Student: The target is a DUF1844 domain-containing protein from an unclassified Candidatus Omnitrophota bacterium, possibly just one domain of it: MNLVTSLGMQAMMHLGEIPHPETNQPEEDLQAAREMIELLMALQEKTRGGLSLQEDKTLSGLVSELQIKFSQKA

The starting design is an antibody Fv: VH: QVKLQQSGAEFVKAGASVKLSCKTSGYTSTNYYIHWVKQSPGQGLEWIGEILLDGGGTNYNQKFKGKATLTVDKSSSTAYMHLNSLTSEDSAVYYCTSVGVFFSSWGQGTTVTVSS VL: DIELTQSPLSLPVSLGDQASISCTSSQSLEDEFVPPMFHWYLQKPGQSPKLLIYTVPFLESGVPDRFSGSGSGTDFTLKISRVEAADLGIYFCSQYYNDELTFGGGTKLEIK

Predicted structure:
Amino acid sequence: MNLVTSLGMQAMMHLGEIPHPETNQPEEDLQAAREMIELLMALQEKTRGGLSLQEDKTLSGLVSELQIKFSQKA
Amino acid sequence: QVKLQQSGAEFVKAGASVKLSCKTSGYTSTNYYIHWVKQSPGQGLEWIGEILLDGGGTNYNQKFKGKATLTVDKSSSTAYMHLNSLTSEDSAVYYCTSVGVFFSSWGQGTTVTVSS
Amino acid sequence: DIELTQSPLSLPVSLGDQASISCTSSQSLEDEFVPPMFHWYLQKPGQSPKLLIYTVPFLESGVPDRFSGSGSGTDFTLKISRVEAADLGIYFCSQYYNDELTFGGGTKLEIK
Repeated sequence: MNLVTSLGMQAMMHLGEIPHPETNQPEEDLQAAREMIELLMALQEKTRGGLSLQEDKTLSGLVSELQIKFSQKA
Repeated sequence: QVKLQQSGAEFVKAGASVKLSCKTSGYTSTNYYIHWVKQSPGQGLEWIGEILLDGGGTNYNQKFKGKATLTVDKSSSTAYMHLNSLTSEDSAVYYCTSVGVFFSSWGQGTTVTVSS
Repeated sequence: DIELTQSPLSLPVSLGDQASISCTSSQSLEDEFVPPMFHWYLQKPGQSPKLLIYTVPFLESGVPDRFSGSGSGTDFTLKISRVEAADLGIYFCSQYYNDELTFGGGTKLEIK
């Protein structure tokens, strides 16, 4: 699992959408979710212009999806 | 919630054109794609193409090039599909849909009925 | 172009049965950067498709845990541990990869 996917899955876990691997239960930690999303946004900015079109499309879409899900919890 | 609201049913004659709409809401930016999908009676789902809300960039299924034209109105968050030179084979339910790593949302579908 | 082949096309069951639906991709969906967007949908009569499983194996919110998805690379499976009447309809697999959204041909889950 690549870095982008790993951060996205961690954000989903902290949003309570994916079960925590140790407890097998949804556990919300909105501060941690925000931090994962902010890391993805920072990655997007630091790699601007250096990604292929497909990579940029995927990362941008992932950030947008997670922001939408975060807003539903806040 | 991301929501996609499609325009109403169309009853048109062969040879005519029709323009379908898909109004989107619940997005936090305009950097997203809307896909169009055809479902003929008793058949599966066929992808027609996609369009980026921001800037209108498109990718088409080769089968639908020349038949379908996708456009957007960014200010109203609405995607459009124009179908030209309609035949009975174009009679179908047409969906708009959004898909990502962690979600998928579908419009309610628009039925197009083409009469001879 | 990627093709998704579902089997079976029709799956007659009795309520309470286990059901298993296969979807095979013509190309491996593993990529170092792009997540495999392999999804499963249920379409009931007169309705649009509804998401069941996103990016196999994760269940969409509100989907019962009697549904499970598995697989990687080219071979993916949807299982229902105990079929209920609400589960009847047509199941589609789908994949979004290389700017192409692809659907399987569908599997109709119906009463014997």

How does it sit?

Tutor: Mostly against helices. Heavy CDR-H3 meets target M9, M12, L62, E65 and L66, while CDR-H1 reaches target I68. Light CDR-L1 lies by target N2, V4, E55 and T58. Heavy E50 and light D99 form salt bridges with target K57. Numbering runs sequentially along each chain, not by an antibody scheme. Every structure and binding effect here is computed rather than measured.

Student: In the first trial, does heavy N59D make binding stronger or weaker?

Tutor: Neither; predicted binding is about equal. This CDR-H2 asparagine only grazes target K57, and aspartate makes no steady contact despite its complementary charge. The starting design remains the current lead.

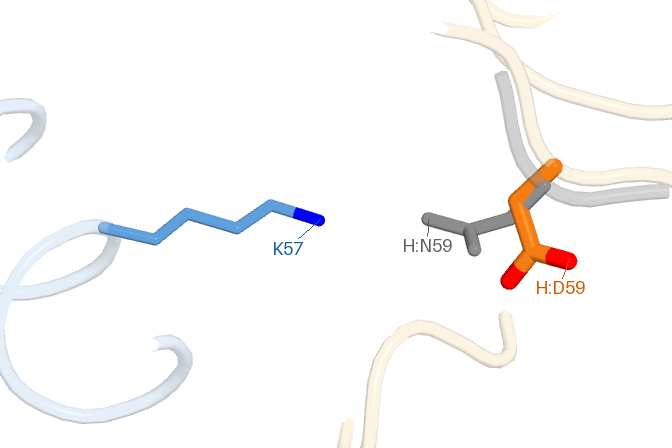
Heavy N59D near target K57, with the old side chain gray, the new one orange and the target's residues blue. Each close-up shows one of several predicted models, with close polar atoms joined by dashes; the text counts only contacts that most of the models share.

Student: What do heavy T28I, heavy F103S and light F58Y do to the interaction?

Tutor: They tighten it in the model, and this becomes the current lead. Heavy I28 adds target Q67 to the I68 contact. Heavy S103 replaces a ring resting against target E65 with backbone and side-chain hydrogen bonds, plausibly suiting a carboxylate better. Light Y58 keeps target M9 and I18. No single substitution can take the credit.

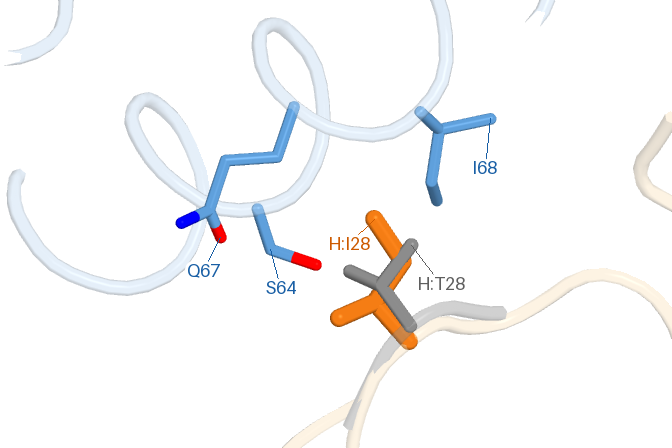
Heavy T28I with target S64, Q67 and I68.

Student: Up, down or flat after heavy G100R, heavy V101I and light F33Y?

Tutor: Far down, by prediction. Previously, heavy G100 skimmed target E65, heavy V101 bonded to it through the backbone, and light F33 touched target M1, V4, E55 and T58. The variant cannot be placed reliably, so there are no new contacts to explain the drop.

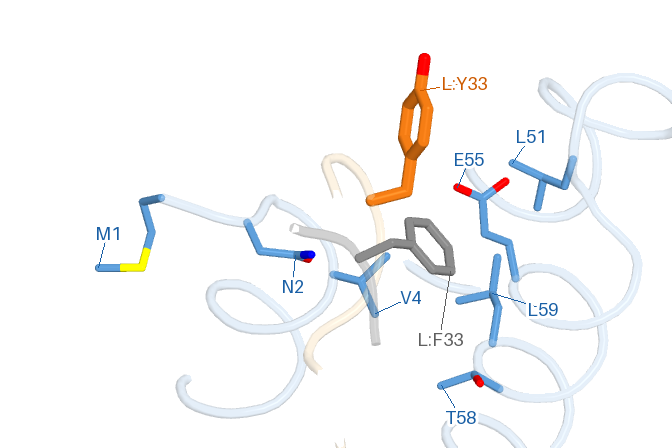
Light F33Y with target M1, N2, V4, L51, E55, T58 and L59.

Student: Stronger or weaker with heavy Y33R, heavy S103N and light V34I?

Tutor: Weaker, as modelled. Heavy R33 puts a positive charge beside target K57, where tyrosine simply rested, so repulsion is plausible. Heavy N103 keeps a hydrogen bond to target E65 but loses the backbone one. Light I34 extends from target Q54 to N2, E55 and T58, but the pose shifts and heavy I28 loses its contacts.

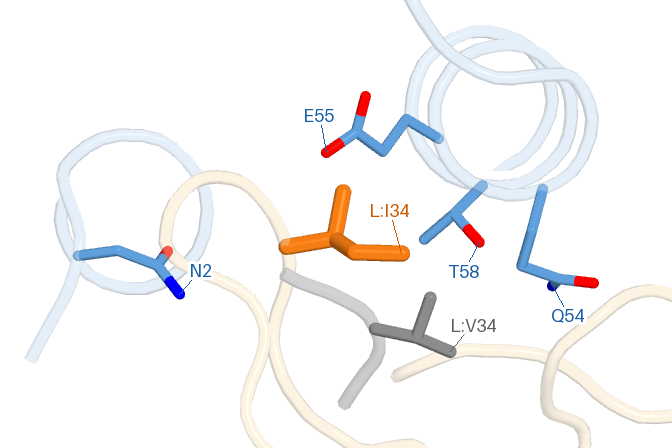
Light V34I with target N2, Q54, E55 and T58.

Student: How do heavy F102W, light Y54L and light Y97M affect the interaction?

Tutor: They are predicted to loosen it. The bulkier heavy W102 retains target G8, M9, M12 and L62 but no longer reaches L66. Light L54, in the framework, gives up target M12, and light 97 only brushes target Q54 either way. Poorer coverage of the hydrophobic patch may be responsible.

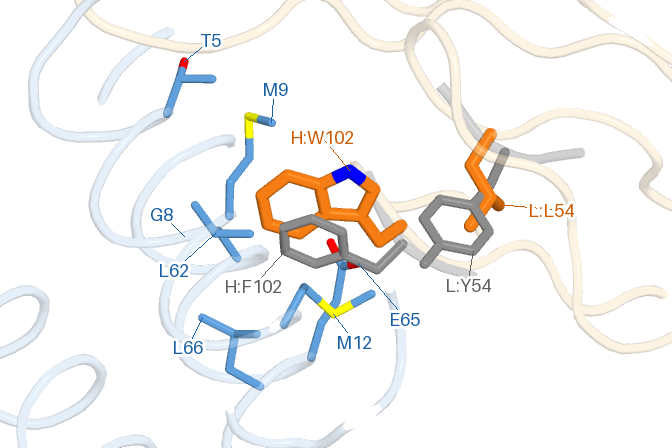
Heavy F102W and light Y54L with target T5, G8, M9, M12, L62, E65 and L66.

Student: Up, down or flat after light Y58F?

Tutor: Flat, in the prediction. Either CDR-L2 ring lies against target M9 and I18, so the hydroxyl seems dispensable. That suggests the earlier gain came from the heavy substitutions. The current lead keeps tyrosine.

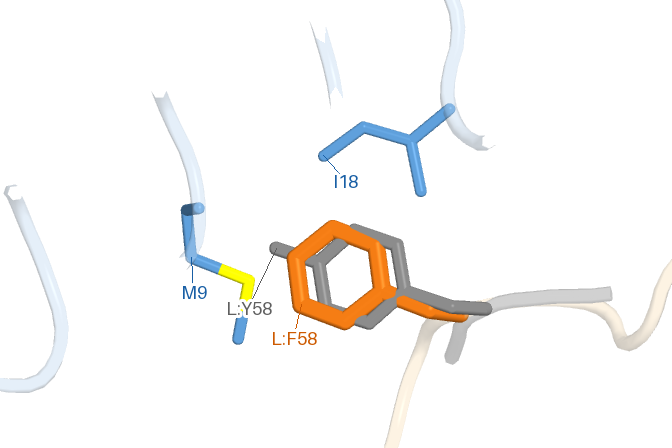
Light Y58F with target M9 and I18.

Student: Is binding stronger or weaker with heavy F102L?

Tutor: Predicted stronger, and this is now the current lead. Leucine gives up target G8 and M9, keeps M12, L62, E65 and L66, and adds K69. Its backbone bond to target E65 survives, and heavy V101 regains target L62. A smaller, branched side chain may fit these helices better than a flat ring, even though light Y54 and Y58 each lose a contact.

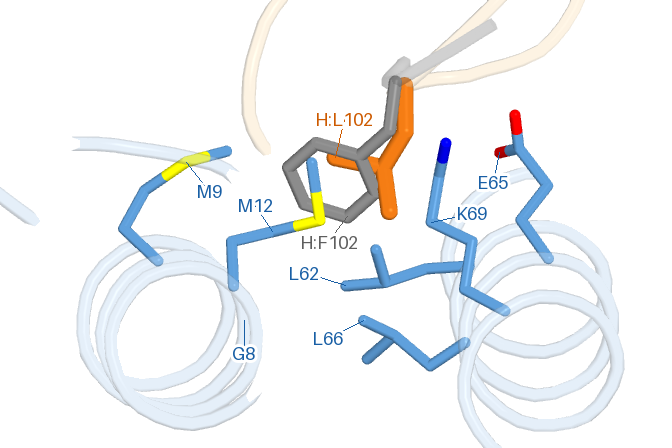
Heavy F102L with target G8, M9, M12, L62, E65, L66 and K69.

Student: What happens to the interaction with heavy V101I, heavy L102Y and light F33Y?

Tutor: It loosens greatly in the model. Heavy I101 keeps valine's contacts, while heavy Y102 loses target K69. Light F33 lay among target V4, L43, L51, E55 and L59, but tyrosine touches only M1. That largely greasy pocket may reject a hydroxyl, although both trials with light F33Y also contain heavy V101I.

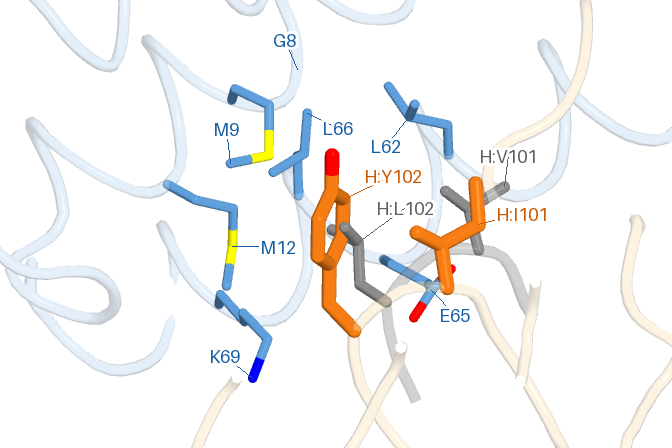
Heavy L102Y and V101I with target G8, M9, M12, L62, E65, L66 and K69.

Student: Up, down or flat after heavy V101G, light D31H and light Y97D?

Tutor: Predicted binding goes far down. Heavy G101 keeps the backbone bond to target E65 but has no side chain for L62, and may leave the loop floppier. Light H31 loses aspartate's contact with target E55, and light D97 only skims target Q54, where tyrosine rested. The individual costs cannot be separated.

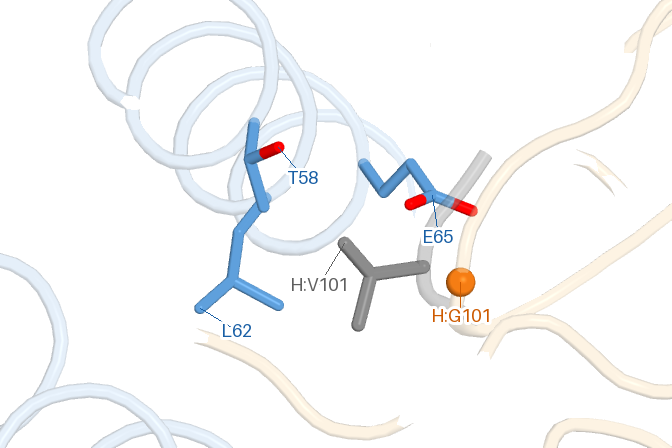
Heavy V101G with target T58, L62 and E65.

Student: Stronger or weaker with light V34I alone?

Tutor: About equal, as computed. Isoleucine keeps the backbone bond to target N2 and the contacts with E55 and T58, and adds Q54. The extra carbon fits without clear benefit, so the current lead stands.

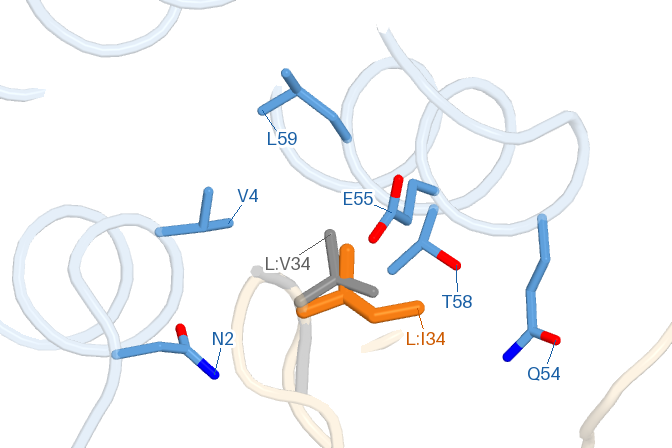
Light V34I with target N2, V4, Q54, E55, T58 and L59.

Student: What does light Y97F do to the interaction?

Tutor: Nothing notable; it is predicted to hold. Without the hydroxyl, this CDR-L3 ring's contact with target Q54 becomes marginal, which suggests that contact contributes little. Tyrosine stays.

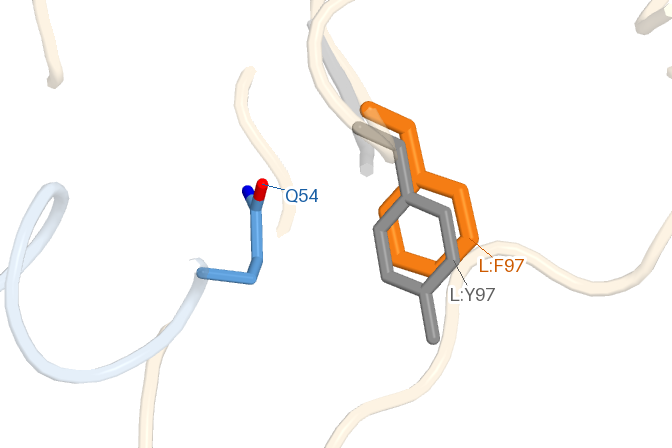
Light Y97F with target Q54.

Student: Up, down or flat after heavy Y33N, heavy L102F and light Y96L?

Tutor: Sharply down, in the prediction. Both tyrosines flank target K57, with light Y96 also hydrogen-bonding to it. Heavy N33 scarcely reaches it, and light L96 has no steady contact. Heavy F102 trades target K69 for G8 and M9, undoing an earlier gain. Stripping both rings from the lysine probably adds to that cost.

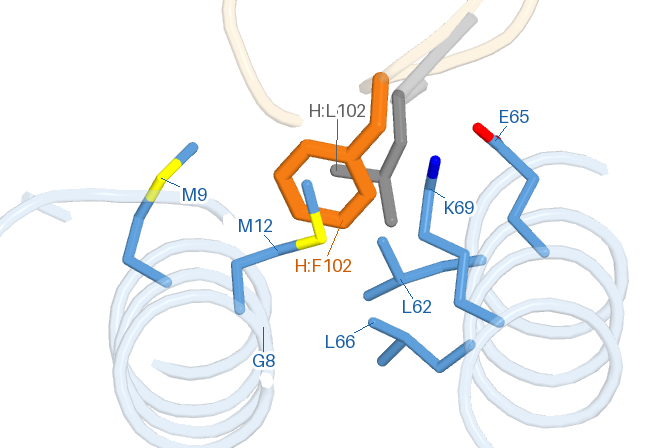
Heavy L102F with target G8, M9, M12, L62, E65, L66 and K69.

Student: Stronger or weaker with heavy G26M, light V34H and light Y96F?

Tutor: Much weaker, as modelled. Heavy M26 reaches target Q72, where glycine grazed I68. Light H34 gains a hydrogen bond to target Q54 but loses N2 and T58. Light F96 still lies against target K57 but cannot hydrogen-bond to it. The lost bonds may outweigh the new contacts.

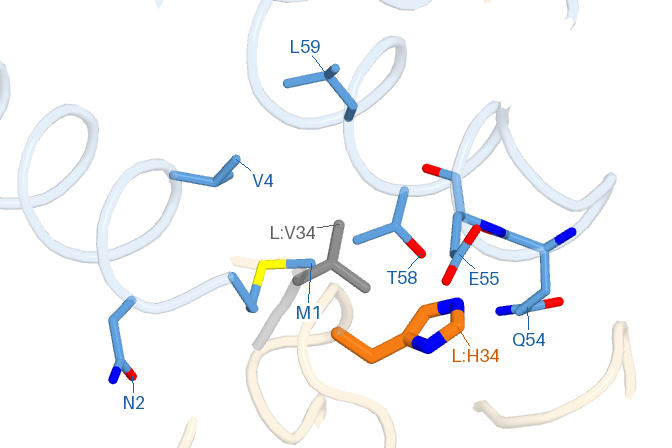
Light V34H with target M1, N2, V4, Q54, E55, T58 and L59.

Student: How does light D31V affect the interaction?

Tutor: It holds, by prediction. Aspartate sits against target E55, like charge beside like, whereas valine only brushes N2 and E55. Removing the charge while losing the contact brings no net gain, and the current lead stays.

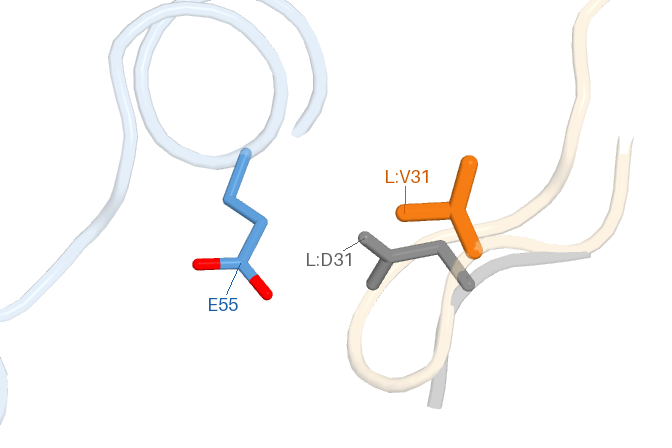
Light D31V with target E55.

Student: Up, down or flat after heavy Y33E?

Tutor: Computed binding is flat. Glutamate replaces the ring's contact with a salt bridge to target K57, but heavy E50 loses its own bridge, and heavy I28 leaves target Q67 and I68. The new acid seems to replace a partner instead of adding one, so it is not kept.

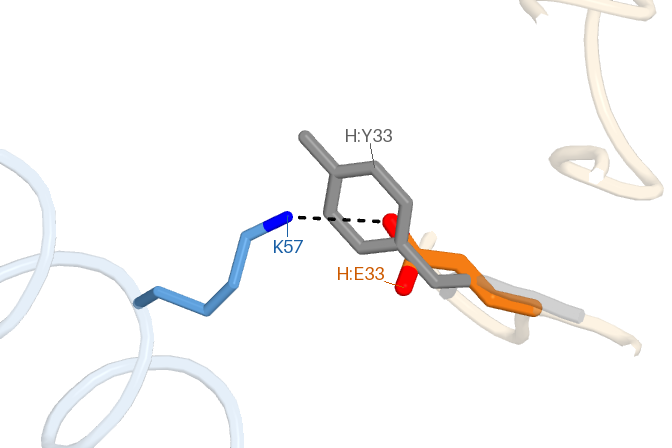
Heavy Y33E with target K57.

Student: Stronger or weaker with heavy Y27L, heavy G100R and light E32Y?

Tutor: Predicted weaker. Heavy R100 turns a glancing contact with target E65 into a salt bridge, but heavy S103 loses a hydrogen bond there. Heavy L27 loses a faint touch on target I68, and light 32 remains marginal at target N2. Both trials with heavy R100 decline, so it may crowd the loop, though it never appears alone.

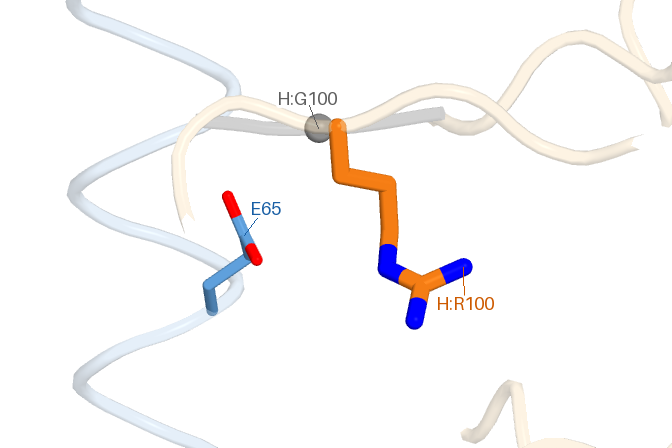
Heavy G100R with target E65.

Student: What do light D31H, V34I and M37I do to the interaction?

Tutor: They tighten it in the model, giving a new current lead. Light H31 removes the negative charge beside target E55 while keeping contact, and its backbone bonds to target N2. Light I34 adds target Q54, and light I37 largely withdraws from target T58. Light Y54 and Y58 regain target M12 and I18. Since light V34I alone is neutral and light D31H also appears in a much weaker variant, the benefit may depend on the combination.

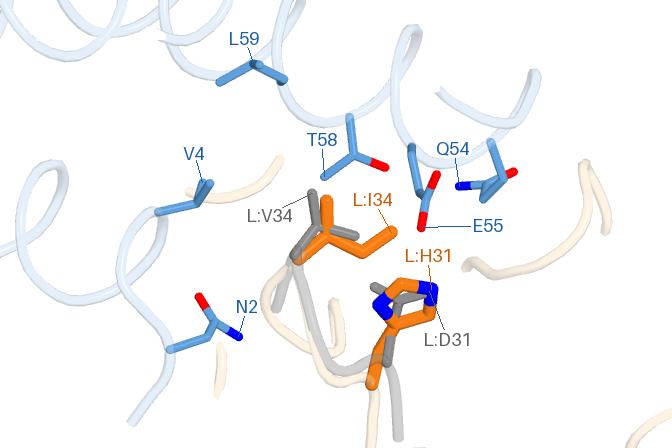
Light V34I and D31H with target N2, V4, Q54, E55, T58 and L59.

Student: Up, down or flat after heavy I28T, heavy L102F and light N98G?

Tutor: Down, as predicted binding goes. Heavy T28 keeps target I68 but loses Q67, and heavy F102 exchanges target K69 for G8. Light G98 moves its backbone bond from target Q54 to K57, while light D99 loses its salt bridge. This fits the preference for leucine at heavy 102, though all three may contribute.

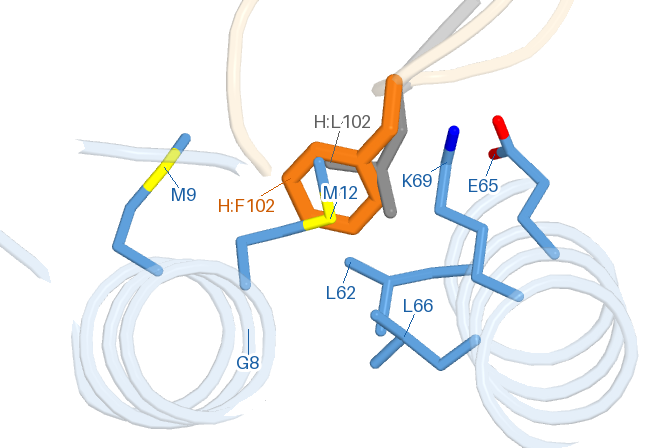
Heavy L102F with target G8, M9, M12, L62, E65, L66 and K69.

Student: Which design is best overall?

Tutor: The current lead, with heavy T28I, F102L and F103S and light D31H, V34I, M37I and F58Y. Its modelled interface is confident, and it is predicted to bind far better than the start: VH: QVKLQQSGAEFVKAGASVKLSCKTSGYISTNYYIHWVKQSPGQGLEWIGEILLDGGGTNYNQKFKGKATLTVDKSSSTAYMHLNSLTSEDSAVYYCTSVGVLSSSWGQGTTVTVSS VL: DIELTQSPLSLPVSLGDQASISCTSSQSLEHEFIPPIFHWYLQKPGQSPKLLIYTVPYLESGVPDRFSGSGSGTDFTLKISRVEAADLGIYFCSQYYNDELTFGGGTKLEIK

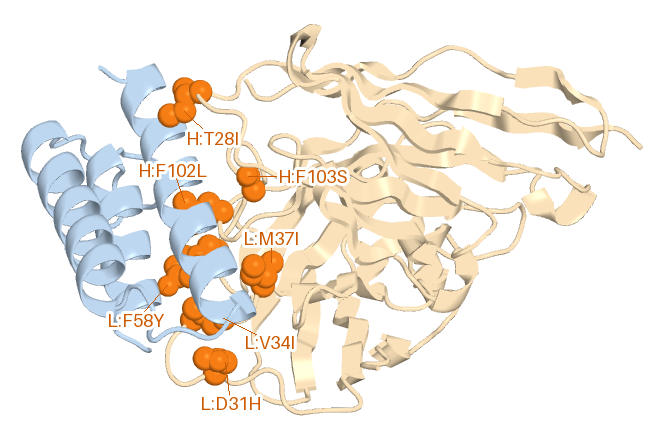
The final complex, with the target pale blue, the binder pale orange and side chains that differ from the start as orange spheres.

Student: What does this target want from a binder?

Tutor: The predictions favor leucine over an aromatic ring at heavy 102, against target M12, L62 and L66; that is the only gain isolated to one substitution. Beside it they favor valine at heavy 101 and serine at heavy 103, both hydrogen-bonding to target E65, with isoleucine at heavy 28 near target I68.

Around target K57, they favor light Y96 and the acids heavy E50 and light D99, with tyrosine or glutamate at heavy 33. Light F33 suits the pocket by target V4, L51 and L59, accompanied by light H31, I34 and I37. Light Y54 covers target M12, and either phenylalanine or tyrosine serves at light 58.

With less certainty, since these come from grouped substitutions, they argue against a positive charge beside target K57, a hydroxyl on light 33, losing the one on light 96, arginine at heavy 100 and glycine at heavy 101.